# Minibinder variants against acyl-coenzyme A thioesterase 13

The target is acyl-coenzyme A thioesterase 13 from Petrosaviidae.

Target sequence: MEMEKAREALMVEEEASELVSRLDVRPHRAGRDASFYEGFALRGIRVDHIQPGLLTCSFKVPPRLTDSSGNLSPGAIANLVDEVGSAALHADGHHMKVSVDMSISYMSTAKVEDELEIISRVLGHKGGYSGTYVLLSNKTTGQIVAEGRHSLFGKLKSKI

Starting minibinder: MKQLLRVELPNGEILQVFEDGDNIIIRLSTKSGKIEDELFYRKEDFSEEIEEIKNMGPGEALLFYVSMRKYKGVSR

This is the structural model for those sequences.
């Protein structure tokens, strides 16, 4: 049992290490380049609807965002919550806000090739503080994969 | 300078992406043409994204801009 546990741990880390080593990742230059992580997470996303304070997206789970078991990683979900929520805020005229806190509930898994619906909605604003809500669901089954609440702070909305 | 993308966002802003020599420029402007933000990247860093950029709708373009801008924050 202890040998099998050790082997399983090594297998997971080895597979993850191999996946990362095969990625064609451009060097990140602070202050000049977009973060590879954010760009990598969003690639392939489609926006089905956009209006001020609301985005509805479709996202087929790609292999690059899954763990060794093929499950969409919690980190990738957090990145989606962060960026899709921030986009809804921008569409609502609030550009220059930074994340203050994020709370995510992971309710079920998503697998490679699963099609997700991602809905992002601005909950409201108070001064420089803003709240967003992001819901990830399996488009085929309707099962909720995760939900996130995300609070941001910054300057008041840009001039229109 | 070659325009790769131009979309109007729901809030009336215009988002554009240009190819200019060895650079990619992401520009956000008002309806009247006042430039609100510009992000500059080397074109070689975007070689895989060029075709995706050309085919973005307004929502995808906004997500692209938001992603790129979060790590530049001060270019405003």
């Amino acid at each position: 049992m202890e040998m099998e546990k050790a082997r399983e741990a090594l297998m997971v880390e080895e597979e993850a290490s191999e996946l990362v080593s095969r990625l064609d990742v451009r060097p990140h230059r602070a202050g000049r380049d977009a973060s590879f992580y954010e760009g990598f997470a969003l690639r392939g996303i489609r926006v089905d609807h956009i209006q001020p304070g609301l985005l509805t997206c479709s996202f087929k789970v790609p292999p690059r965002l899954t763990d060794s078991s093929g499950n969409l990683s919690p980190g990738a979900i957090a990145n989606l919550v962060d960026e899709v929520g921030s986009a809804a805020l921008h569409a609502d005229g609030h550009h220059m806000k930074v994340s203050v806190d994020m709370s995510i509930s992971y309710m079920s898994t998503a697998k490679v090739e699963d099609e997700l619906e991602i809905i992002s909605r601005v909950l409201g604003h108070k001064g420089g503080y803003s709240g967003t809500y992001v819901l990830l669901s399996n488009k085929t089954t309707g099962q909720i994969v995760a939900e996130g609440r995300h609070s941001l702070f910054g300057k008041l909305k840009s001039k229109i | 300078m070659k325009q790769l993308l131009r979309v109007e966002l729901p809030n009336g802003e215009i988002l554009q992406v240009f190819e200019d020599g060895d650079n990619i420029i992401i520009r956000l402007s008002t309806k009247s043409g006042k430039i609100e933000d510009e992000l500059f990247y080397r074109k070689e860093d975007f070689s895989e994204e060029i075709e995706e950029i050309k085919n973005m709708g307004p929502g995808e373009a906004l997500l692209f801009y938001v992603s790129m801008r979060k790590y530049k924050g001060v270019s405003r």

All structures and outcomes here are computed rather than measured, so real binding may differ.

## 1. Tyr65→Gln + Met68→Val

In helix 2 of the starting binder, Tyr65 rests against the target's His90 and Met68 against its Ala34. How does Tyr65→Gln + Met68→Val affect binding?

Prediction: Very unfavourably, and the starting design remains the incumbent. The variant has no reliable placement on the target. The smaller side chains may leave gaps, and valine is a poor helix former, but neither substitution can be blamed alone.

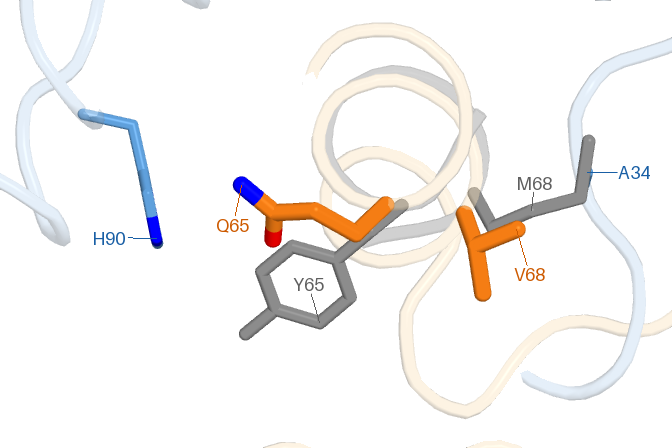
Tyr65→Gln + Met68→Val laid onto the incumbent's pose, with old side chains in gray, new ones in orange and the target's Ala34 and His90 in blue. Here and below, any dashes link polar atoms that lie close in one sampled model; some don't hold up in repeat predictions, and the text doesn't count them.

## 2. Ser67→Asn + Met68→Glu

The binder's Ser67, in helix 2, hydrogen-bonds to target Glu83, while its neighbour Met68 touches target Ala34. Is Ser67→Asn + Met68→Glu an upgrade?

Prediction: No, a steep downgrade, with no convincing complex. Asparagine may not reproduce serine's hydrogen bond, and glutamate brings negative charge near the target's Glu38. Either could be responsible.

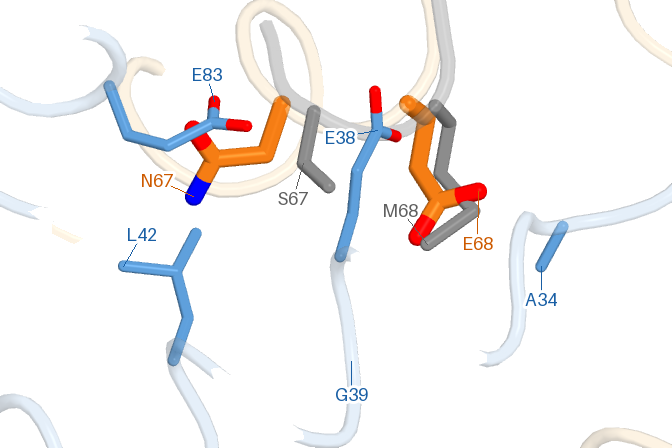
Ser67→Asn + Met68→Glu with target Ala34, Glu38, Gly39, Leu42 and Glu83.

## 3. Tyr41→Leu + Leu62→Ser

Tyr41, on binder strand 4, lies against the target's Arg32 and Asp33. Leu62, on binder helix 2, nestles among target Ile50, Ala87, His90 and Ala91. Would Tyr41→Leu + Leu62→Ser likely compromise the binder's hold?

Prediction: Yes, severely, leaving its position uncertain. A small, polar serine would probably fill Leu62's largely nonpolar site poorly, although the strand substitution may also contribute.

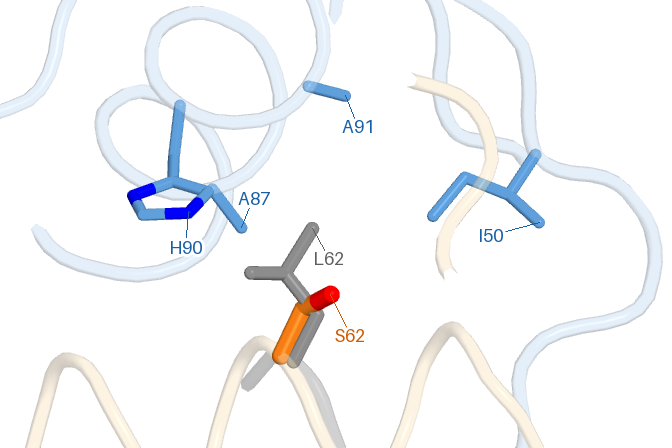
Leu62→Ser laid onto the incumbent's pose, beside target Ile50, Ala87, His90 and Ala91.

## 4. Glu60→Met + Tyr71→Phe

In binder helix 2, Glu60 lies along target Arg46 and Val47 and hydrogen-bonds to the Val47 backbone. Farther along the helix, Tyr71 touches and hydrogen-bonds to target Glu38. Does Glu60→Met + Tyr71→Phe compromise binding?

Prediction: Yes, badly, and no dependable bound arrangement emerges. Both substitutions roughly preserve bulk while removing side-chain oxygens, which suggests that polar contacts matter at one or both sites.

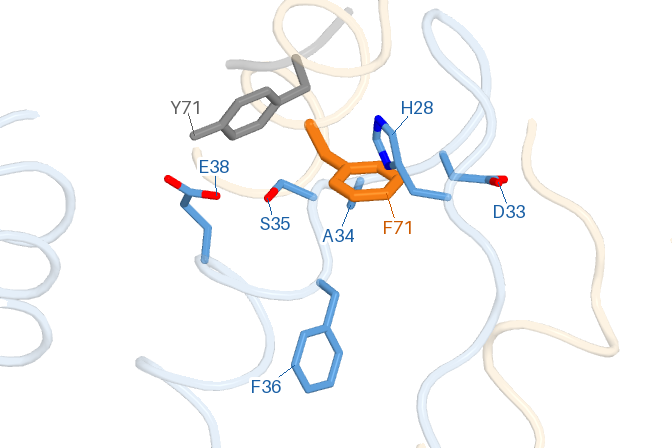
Tyr71→Phe overlaid on the incumbent's pose, with target residues including Phe36 and Glu38.

## 5. Ser67→Gln

The hydroxyl of binder Ser67 sits close to the helix backbone and bonds to target Glu83. What is the effect of Ser67→Gln alone?

Prediction: Strongly unfavourable, with no clear docking position. Glutamine can also donate hydrogen bonds, but its amide lies farther out and probably cannot meet the target's carboxylate in the same geometry.

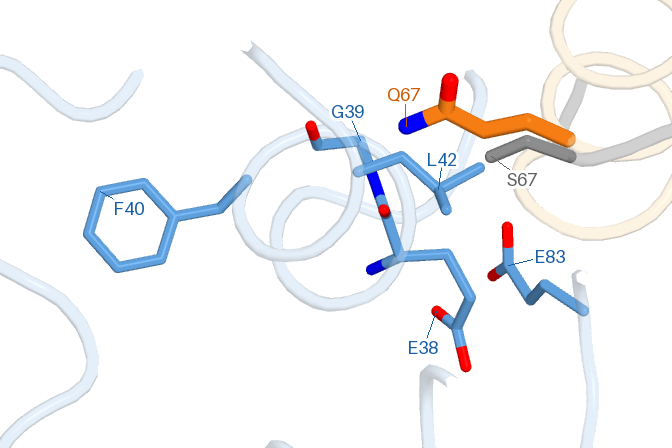
Ser67→Gln overlaid on the incumbent's pose, near target Glu38, Gly39, Phe40, Leu42 and Glu83.

## 6. Leu63→Met

Leu63 reaches from binder helix 2 into a hydrophobic pocket formed by the target's Ile45, Val47, Leu55, Val84 and Ala87. Is Leu63→Met an upgrade?

Prediction: No, a major downgrade, and the binder cannot be placed with confidence. Methionine is also nonpolar, but longer, unbranched and more flexible. The pocket seems to select for shape as well as hydrophobicity.

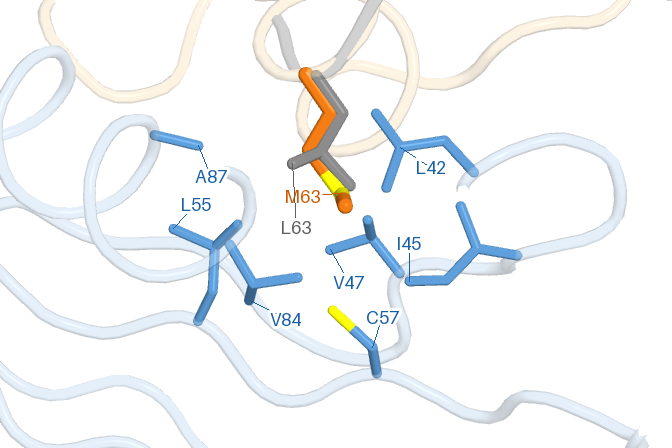
Leu63→Met on the incumbent's pose, among target residues including Ile45, Val47, Leu55, Val84 and Ala87.

## 7. Glu49→Asp + Arg69→Val

Glu49, in binder helix 1, only grazes target Arg43, while Arg69, in helix 2, leans on target Met96. Would Glu49→Asp + Arg69→Val likely loosen the hold?

Prediction: Yes, greatly, and the complex becomes ill-defined. Aspartate keeps the negative charge with less reach, while valine lacks arginine's long chain and suits a helix less well. Their separate effects are unknown.

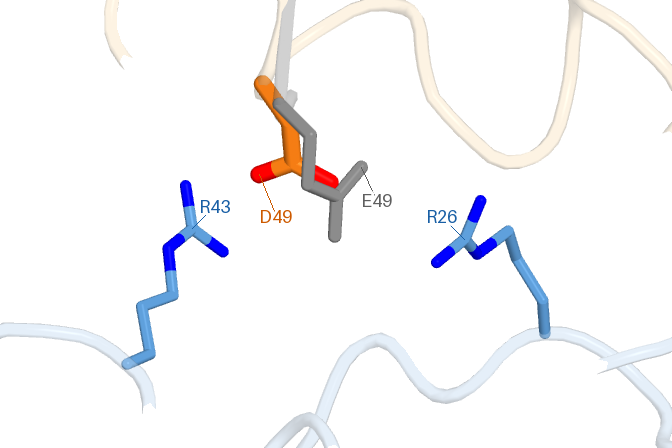
Glu49→Asp laid onto the incumbent's pose, with target Arg26 and Arg43.

## 8. Leu62→Glu

The binder's Leu62 covers target Ile50, Ala87, His90 and Ala91. Does Leu62→Glu compromise binding?

Prediction: Yes, heavily, with no trustworthy fit remaining. Burying a carboxylate on this mostly nonpolar patch would strip away its water with little compensation. A need for hydrophobic character would also fit the result of variant 3, which carries serine here.

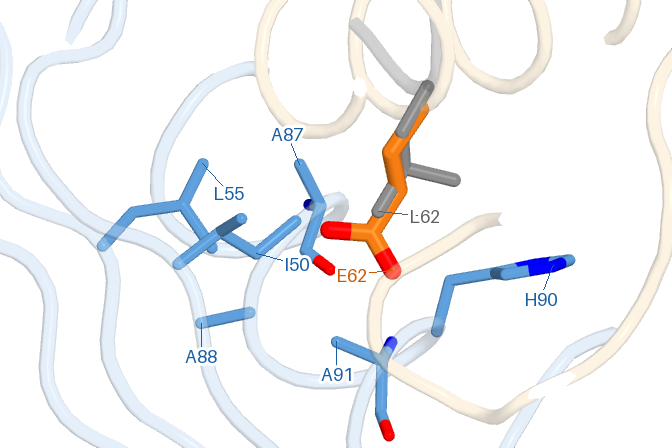
Leu62→Glu on the incumbent's pose, with target Ile50, Leu55, Ala87, Ala88, His90 and Ala91.

## 9. Leu63→Lys

Binder Leu63 is surrounded by the hydrocarbon side chains of target Ile45, Val47, Leu55, Val84 and Ala87. How does Leu63→Lys affect binding?

Prediction: Binding suffers greatly, and no credible complex forms. None of those pocket residues can offset a positive charge. Lysine also shares methionine's long, unbranched shape, so both results point to a preference for leucine's compact form.

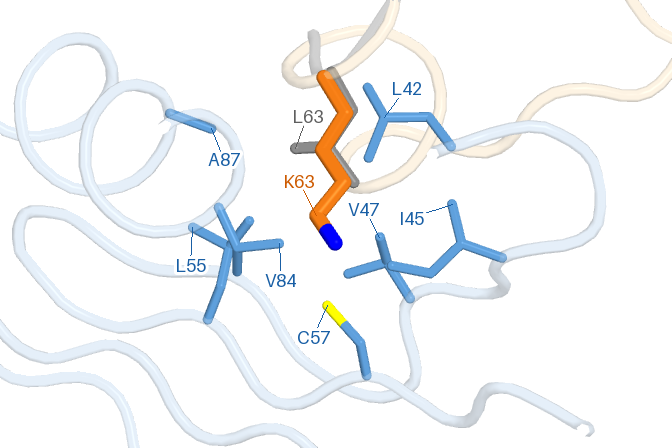
Leu63→Lys overlaid on the incumbent's pose, with target residues including Ile45, Val47, Leu55 and Val84.

## 10. Lys70→Gly

From binder helix 2, Lys70 forms a salt bridge with target Asp82 and a hydrogen bond with target Ser86. Is Lys70→Gly an upgrade?

Prediction: No, a large downgrade that leaves the binding mode unresolved. Glycine has no side chain to make either interaction, and its flexibility may also weaken the helix.

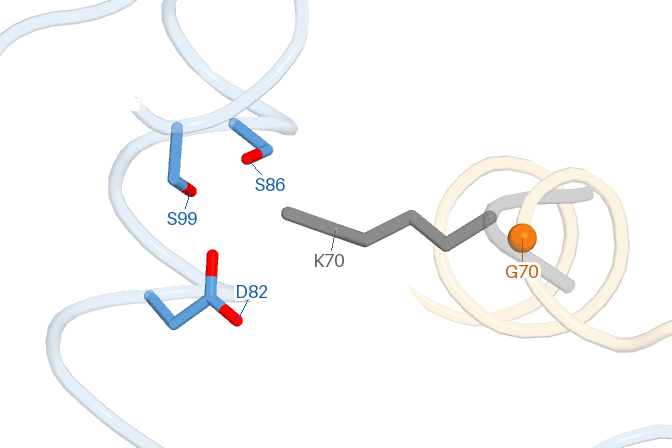
Lys70→Gly laid onto the incumbent's pose, with target Asp82, Ser86 and Ser99.

## 11. Glu36→Leu + Phe46→Tyr

Neither Glu36, on binder strand 4, nor Phe46, in a binder loop, keeps steady contact with the target. Would Glu36→Leu + Phe46→Tyr likely compromise the hold?

Prediction: Unlikely; the hold probably tightens, and this variant becomes the incumbent, carrying both substitutions forward. Leu36 meets target Ile160, Tyr46 brushes target Ala34, and the binder's Lys70 now also lies against target Glu83. Trading a charge for a hydrophobic contact is a plausible source of the gain, but neither substitution is tested alone.

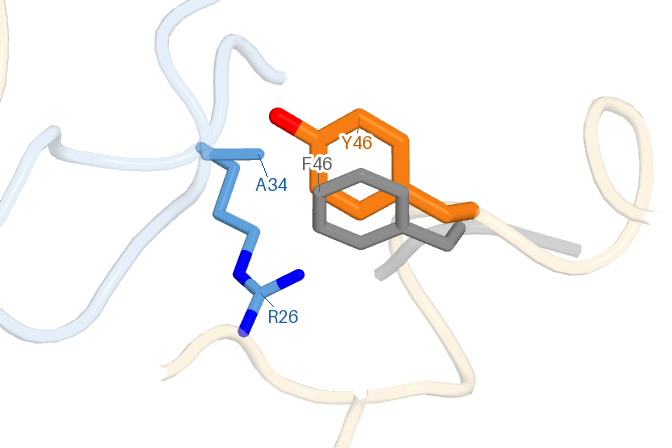
Phe46→Tyr with target Arg26 and Ala34.

## 12. Tyr41→Phe

In the new incumbent, Tyr41 on strand 4 no longer has a lasting contact with the target. Does Tyr41→Phe compromise binding?

Prediction: It doesn't; it strengthens it greatly, and the variant takes over as incumbent. The binder shifts, and Phe41 settles against the target's Phe36. Binder Ile24 also reaches that ring, while binder Leu28 meets target His90 and binder Glu49 meets target Tyr37. Removing the hydroxyl probably lets the ring join a hydrophobic cluster without burying a polar group, with benefits that spread across the interface.

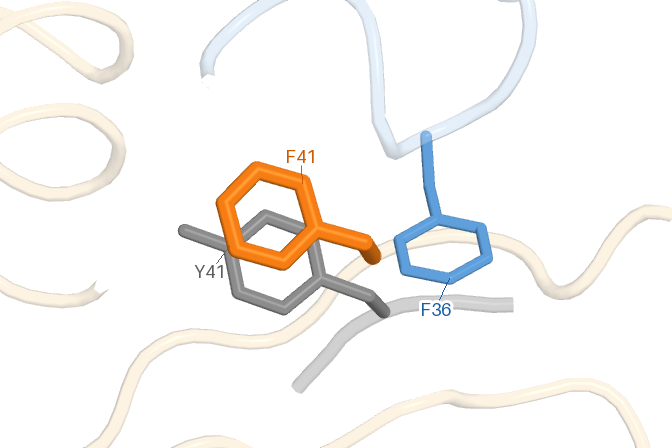
Tyr41→Phe with the target's Phe36.

## 13. Ser67→Phe + Arg76→Asp

Binder Ser67 now touches target Phe40 as well as bonding to target Glu83. Arg76, at the binder's C-terminus, has no regular target partner. What is the effect of Ser67→Phe + Arg76→Asp?

Prediction: Unfavourable; binding suffers and the incumbent stays. Phe67 contacts target Gly39, Phe40, Ala41 and Glu83, but the hydrogen bond is gone. Binder Glu52 gains contact with target Tyr37, while binder Met68 loses target Gly39. Extra packing seems not to replace serine's well-placed hydroxyl, although Asp76 may share the blame.

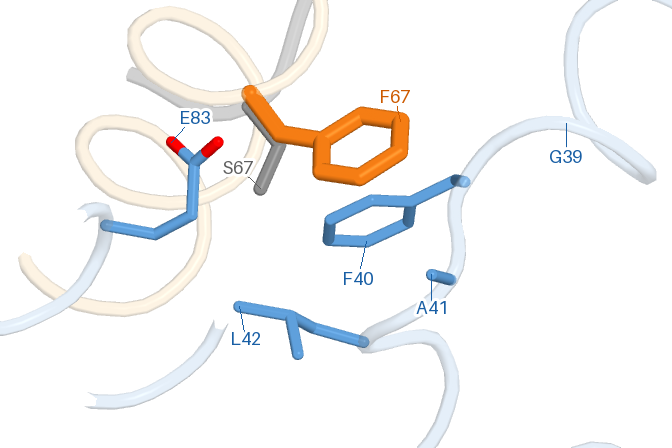
Ser67→Phe with target Gly39, Phe40, Ala41, Leu42 and Glu83.

## 14. Glu60→Gly

Early in binder helix 2, Glu60 rests on target Arg46 and Val47 and hydrogen-bonds to the latter's backbone. Is Glu60→Gly an upgrade?

Prediction: No, a severe downgrade, with no well-defined position for the binder. Deleting the side chain probably removes an anchor to the target's strand and may loosen the start of the helix.

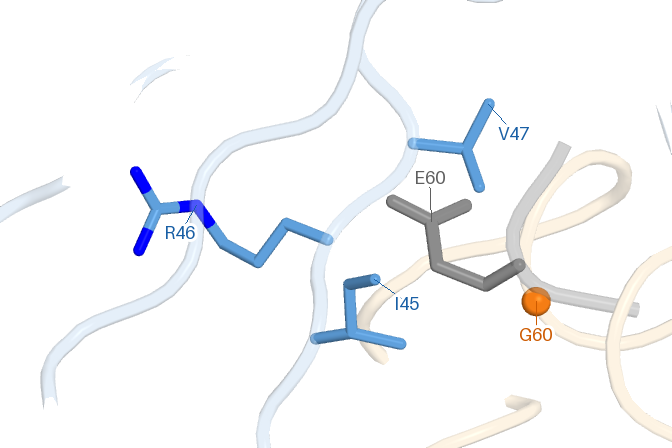
Glu60→Gly with target Ile45, Arg46 and Val47.

## 15. Lys70→Gly

The incumbent's Lys70 lies against target Asp82 and Glu83, keeping its salt bridge to Asp82 and its hydrogen bond to Ser86. Would Lys70→Gly likely compromise the hold in this setting?

Prediction: Yes, drastically. As in variant 10, the binder has no reliable placement. The packing gained around target Phe36 apparently cannot make up for losing this lysine.

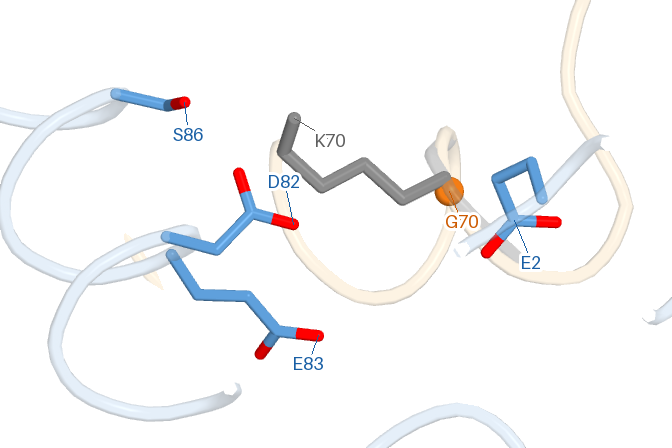
Lys70→Gly on the incumbent's pose, with target Glu2, Asp82, Glu83 and Ser86.

## 16. Pro10→Leu + Glu60→Phe

Pro10, in a binder loop, sits against target Ile50, Gln51 and Pro52, while binder Glu60 engages target Arg46 and Val47. Does Pro10→Leu + Glu60→Phe compromise binding?

Prediction: Yes, seriously, and the docking becomes uncertain. Phenylalanine's side chain cannot hydrogen-bond to the target backbone, a shortcoming shared by glycine and largely by methionine. Leucine may also relax a loop that proline stiffens, so the cause cannot be assigned to one site.

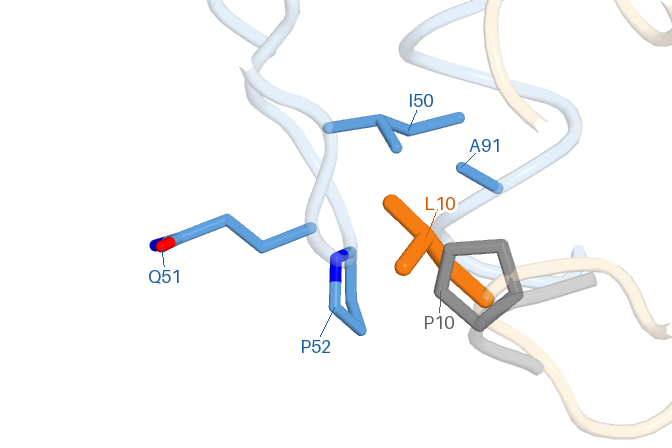
Pro10→Leu overlaid on the incumbent's pose, with target Ile50, Gln51, Pro52 and Ala91.

## 17. Glu60→Gly + Tyr71→Phe

Near opposite ends of binder helix 2, Glu60 bonds to the backbone of target Val47, and Tyr71 bonds to target Glu38 while resting on it and Gly39. How does Glu60→Gly + Tyr71→Phe affect binding?

Prediction: Very unfavourably, with no convincing bound structure. Glu60→Gly is already highly damaging alone, so this variant says little about the value of the tyrosine hydroxyl.

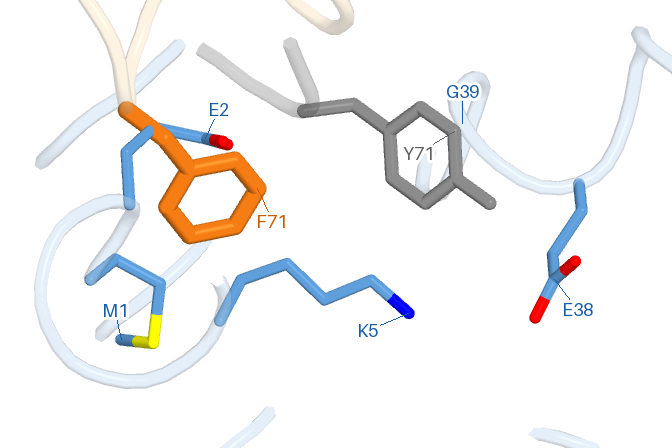
Tyr71→Phe on the incumbent's pose, with target Met1, Glu2, Lys5, Glu38 and Gly39.

## 18. Leu36→Ala + Met68→His

The binder's Leu36, on strand 4, now only skims target His95 and Ile160. Its Met68, on helix 2, presses against target Phe36, Gly39 and Phe40. Is Leu36→Ala + Met68→His an upgrade?

Prediction: No, a substantial downgrade. The binder shifts, Ala36 makes no steady contact, and His68 lies against target Ala34 and Glu38. Binder Ile24 and Phe41 lose target Phe36, and binder Leu28 loses target His90. Binder Val66 gains target Ser86, and binder Asp45 forms a salt bridge with target Arg26, but the binder's Arg42 comes close to that same positive charge. The more polar histidine may disrupt the hydrophobic cluster, though the alanine could contribute too.

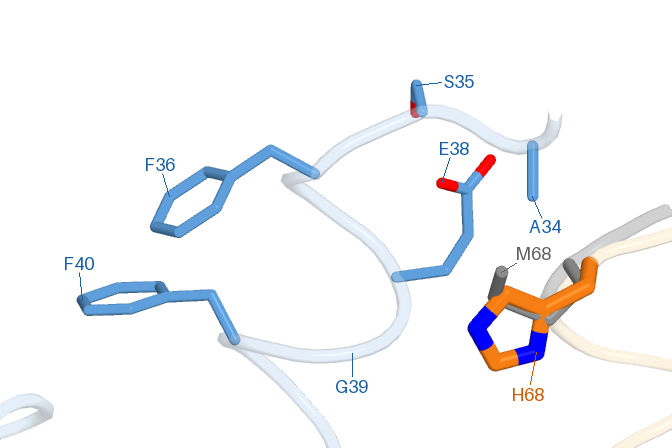
Met68→His with target Ala34, Ser35, Phe36, Glu38, Gly39 and Phe40.

## 19. Leu28→Tyr

Leu28, on binder strand 3, touches the target's His90. Would Leu28→Tyr likely compromise the hold?

Prediction: Yes, sharply, and the incumbent stands. Tyr28 reaches target His90 and His95, and the binder moves. Its Asn11 gains a hydrogen bond to the backbone of target Ala91, and its Val66 meets target His90. However, binder Glu13 loses its hydrogen bond to that histidine, binder Pro10 leaves target Pro52, and binder Ile24 leaves target Phe36. The larger ring probably levers the binder out of a better overall fit.

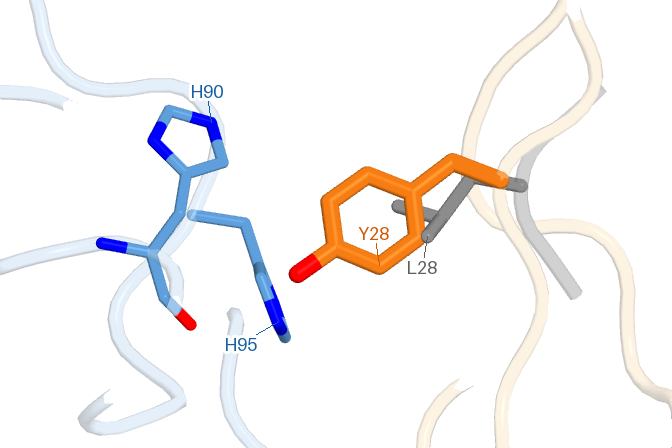
Leu28→Tyr with target His90 and His95.

## Which design comes out best?

Variant 12, carrying Glu36→Leu + Tyr41→Phe + Phe46→Tyr, is predicted to bind far better than the starting design, and its interface is modelled with confidence.

Final sequence: MKQLLRVELPNGEILQVFEDGDNIIIRLSTKSGKILDELFFRKEDYSEEIEEIKNMGPGEALLFYVSMRKYKGVSR

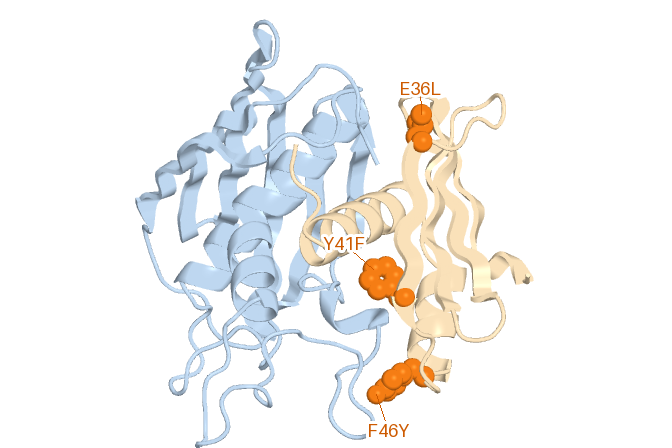
The final complex, with the target in pale blue, the binder in pale orange and side chains that differ from the start as orange spheres.

## What does this target want from a binder?

The predictions favour an interface built around binder helix 2, with Leu62 over target Ala87, His90 and Ala91, and Leu63 in the neighbouring hydrophobic pocket. They favour polar anchors on either side: Glu60 for the backbone of target Val47, a small Ser67 for target Glu83, and a positive Lys70 for target Asp82 and Ser86. Binder Tyr71 bonds to target Glu38, though its importance is never isolated.

They also favour nonpolar cover for the target's Phe36, supplied by binder Ile24, Phe41, Ile50, Ile53 and Met68. Phenylalanine in place of tyrosine at binder position 41 gives the clearest predicted gain, while Leu36 and Tyr46 are supported only as a pair. Elsewhere in the best model, binder Glu49 and Glu52 pair with target Arg43, and binder Glu13 bonds to target His90 and His95.

On the binder, the predictions argue against charged replacements for Leu62 or Leu63, even methionine at 63, glycine at 60 or 70, larger side chains at 67 and a bulky ring at 28. They favour added contacts that leave the polar anchors and the cluster around target Phe36 in place.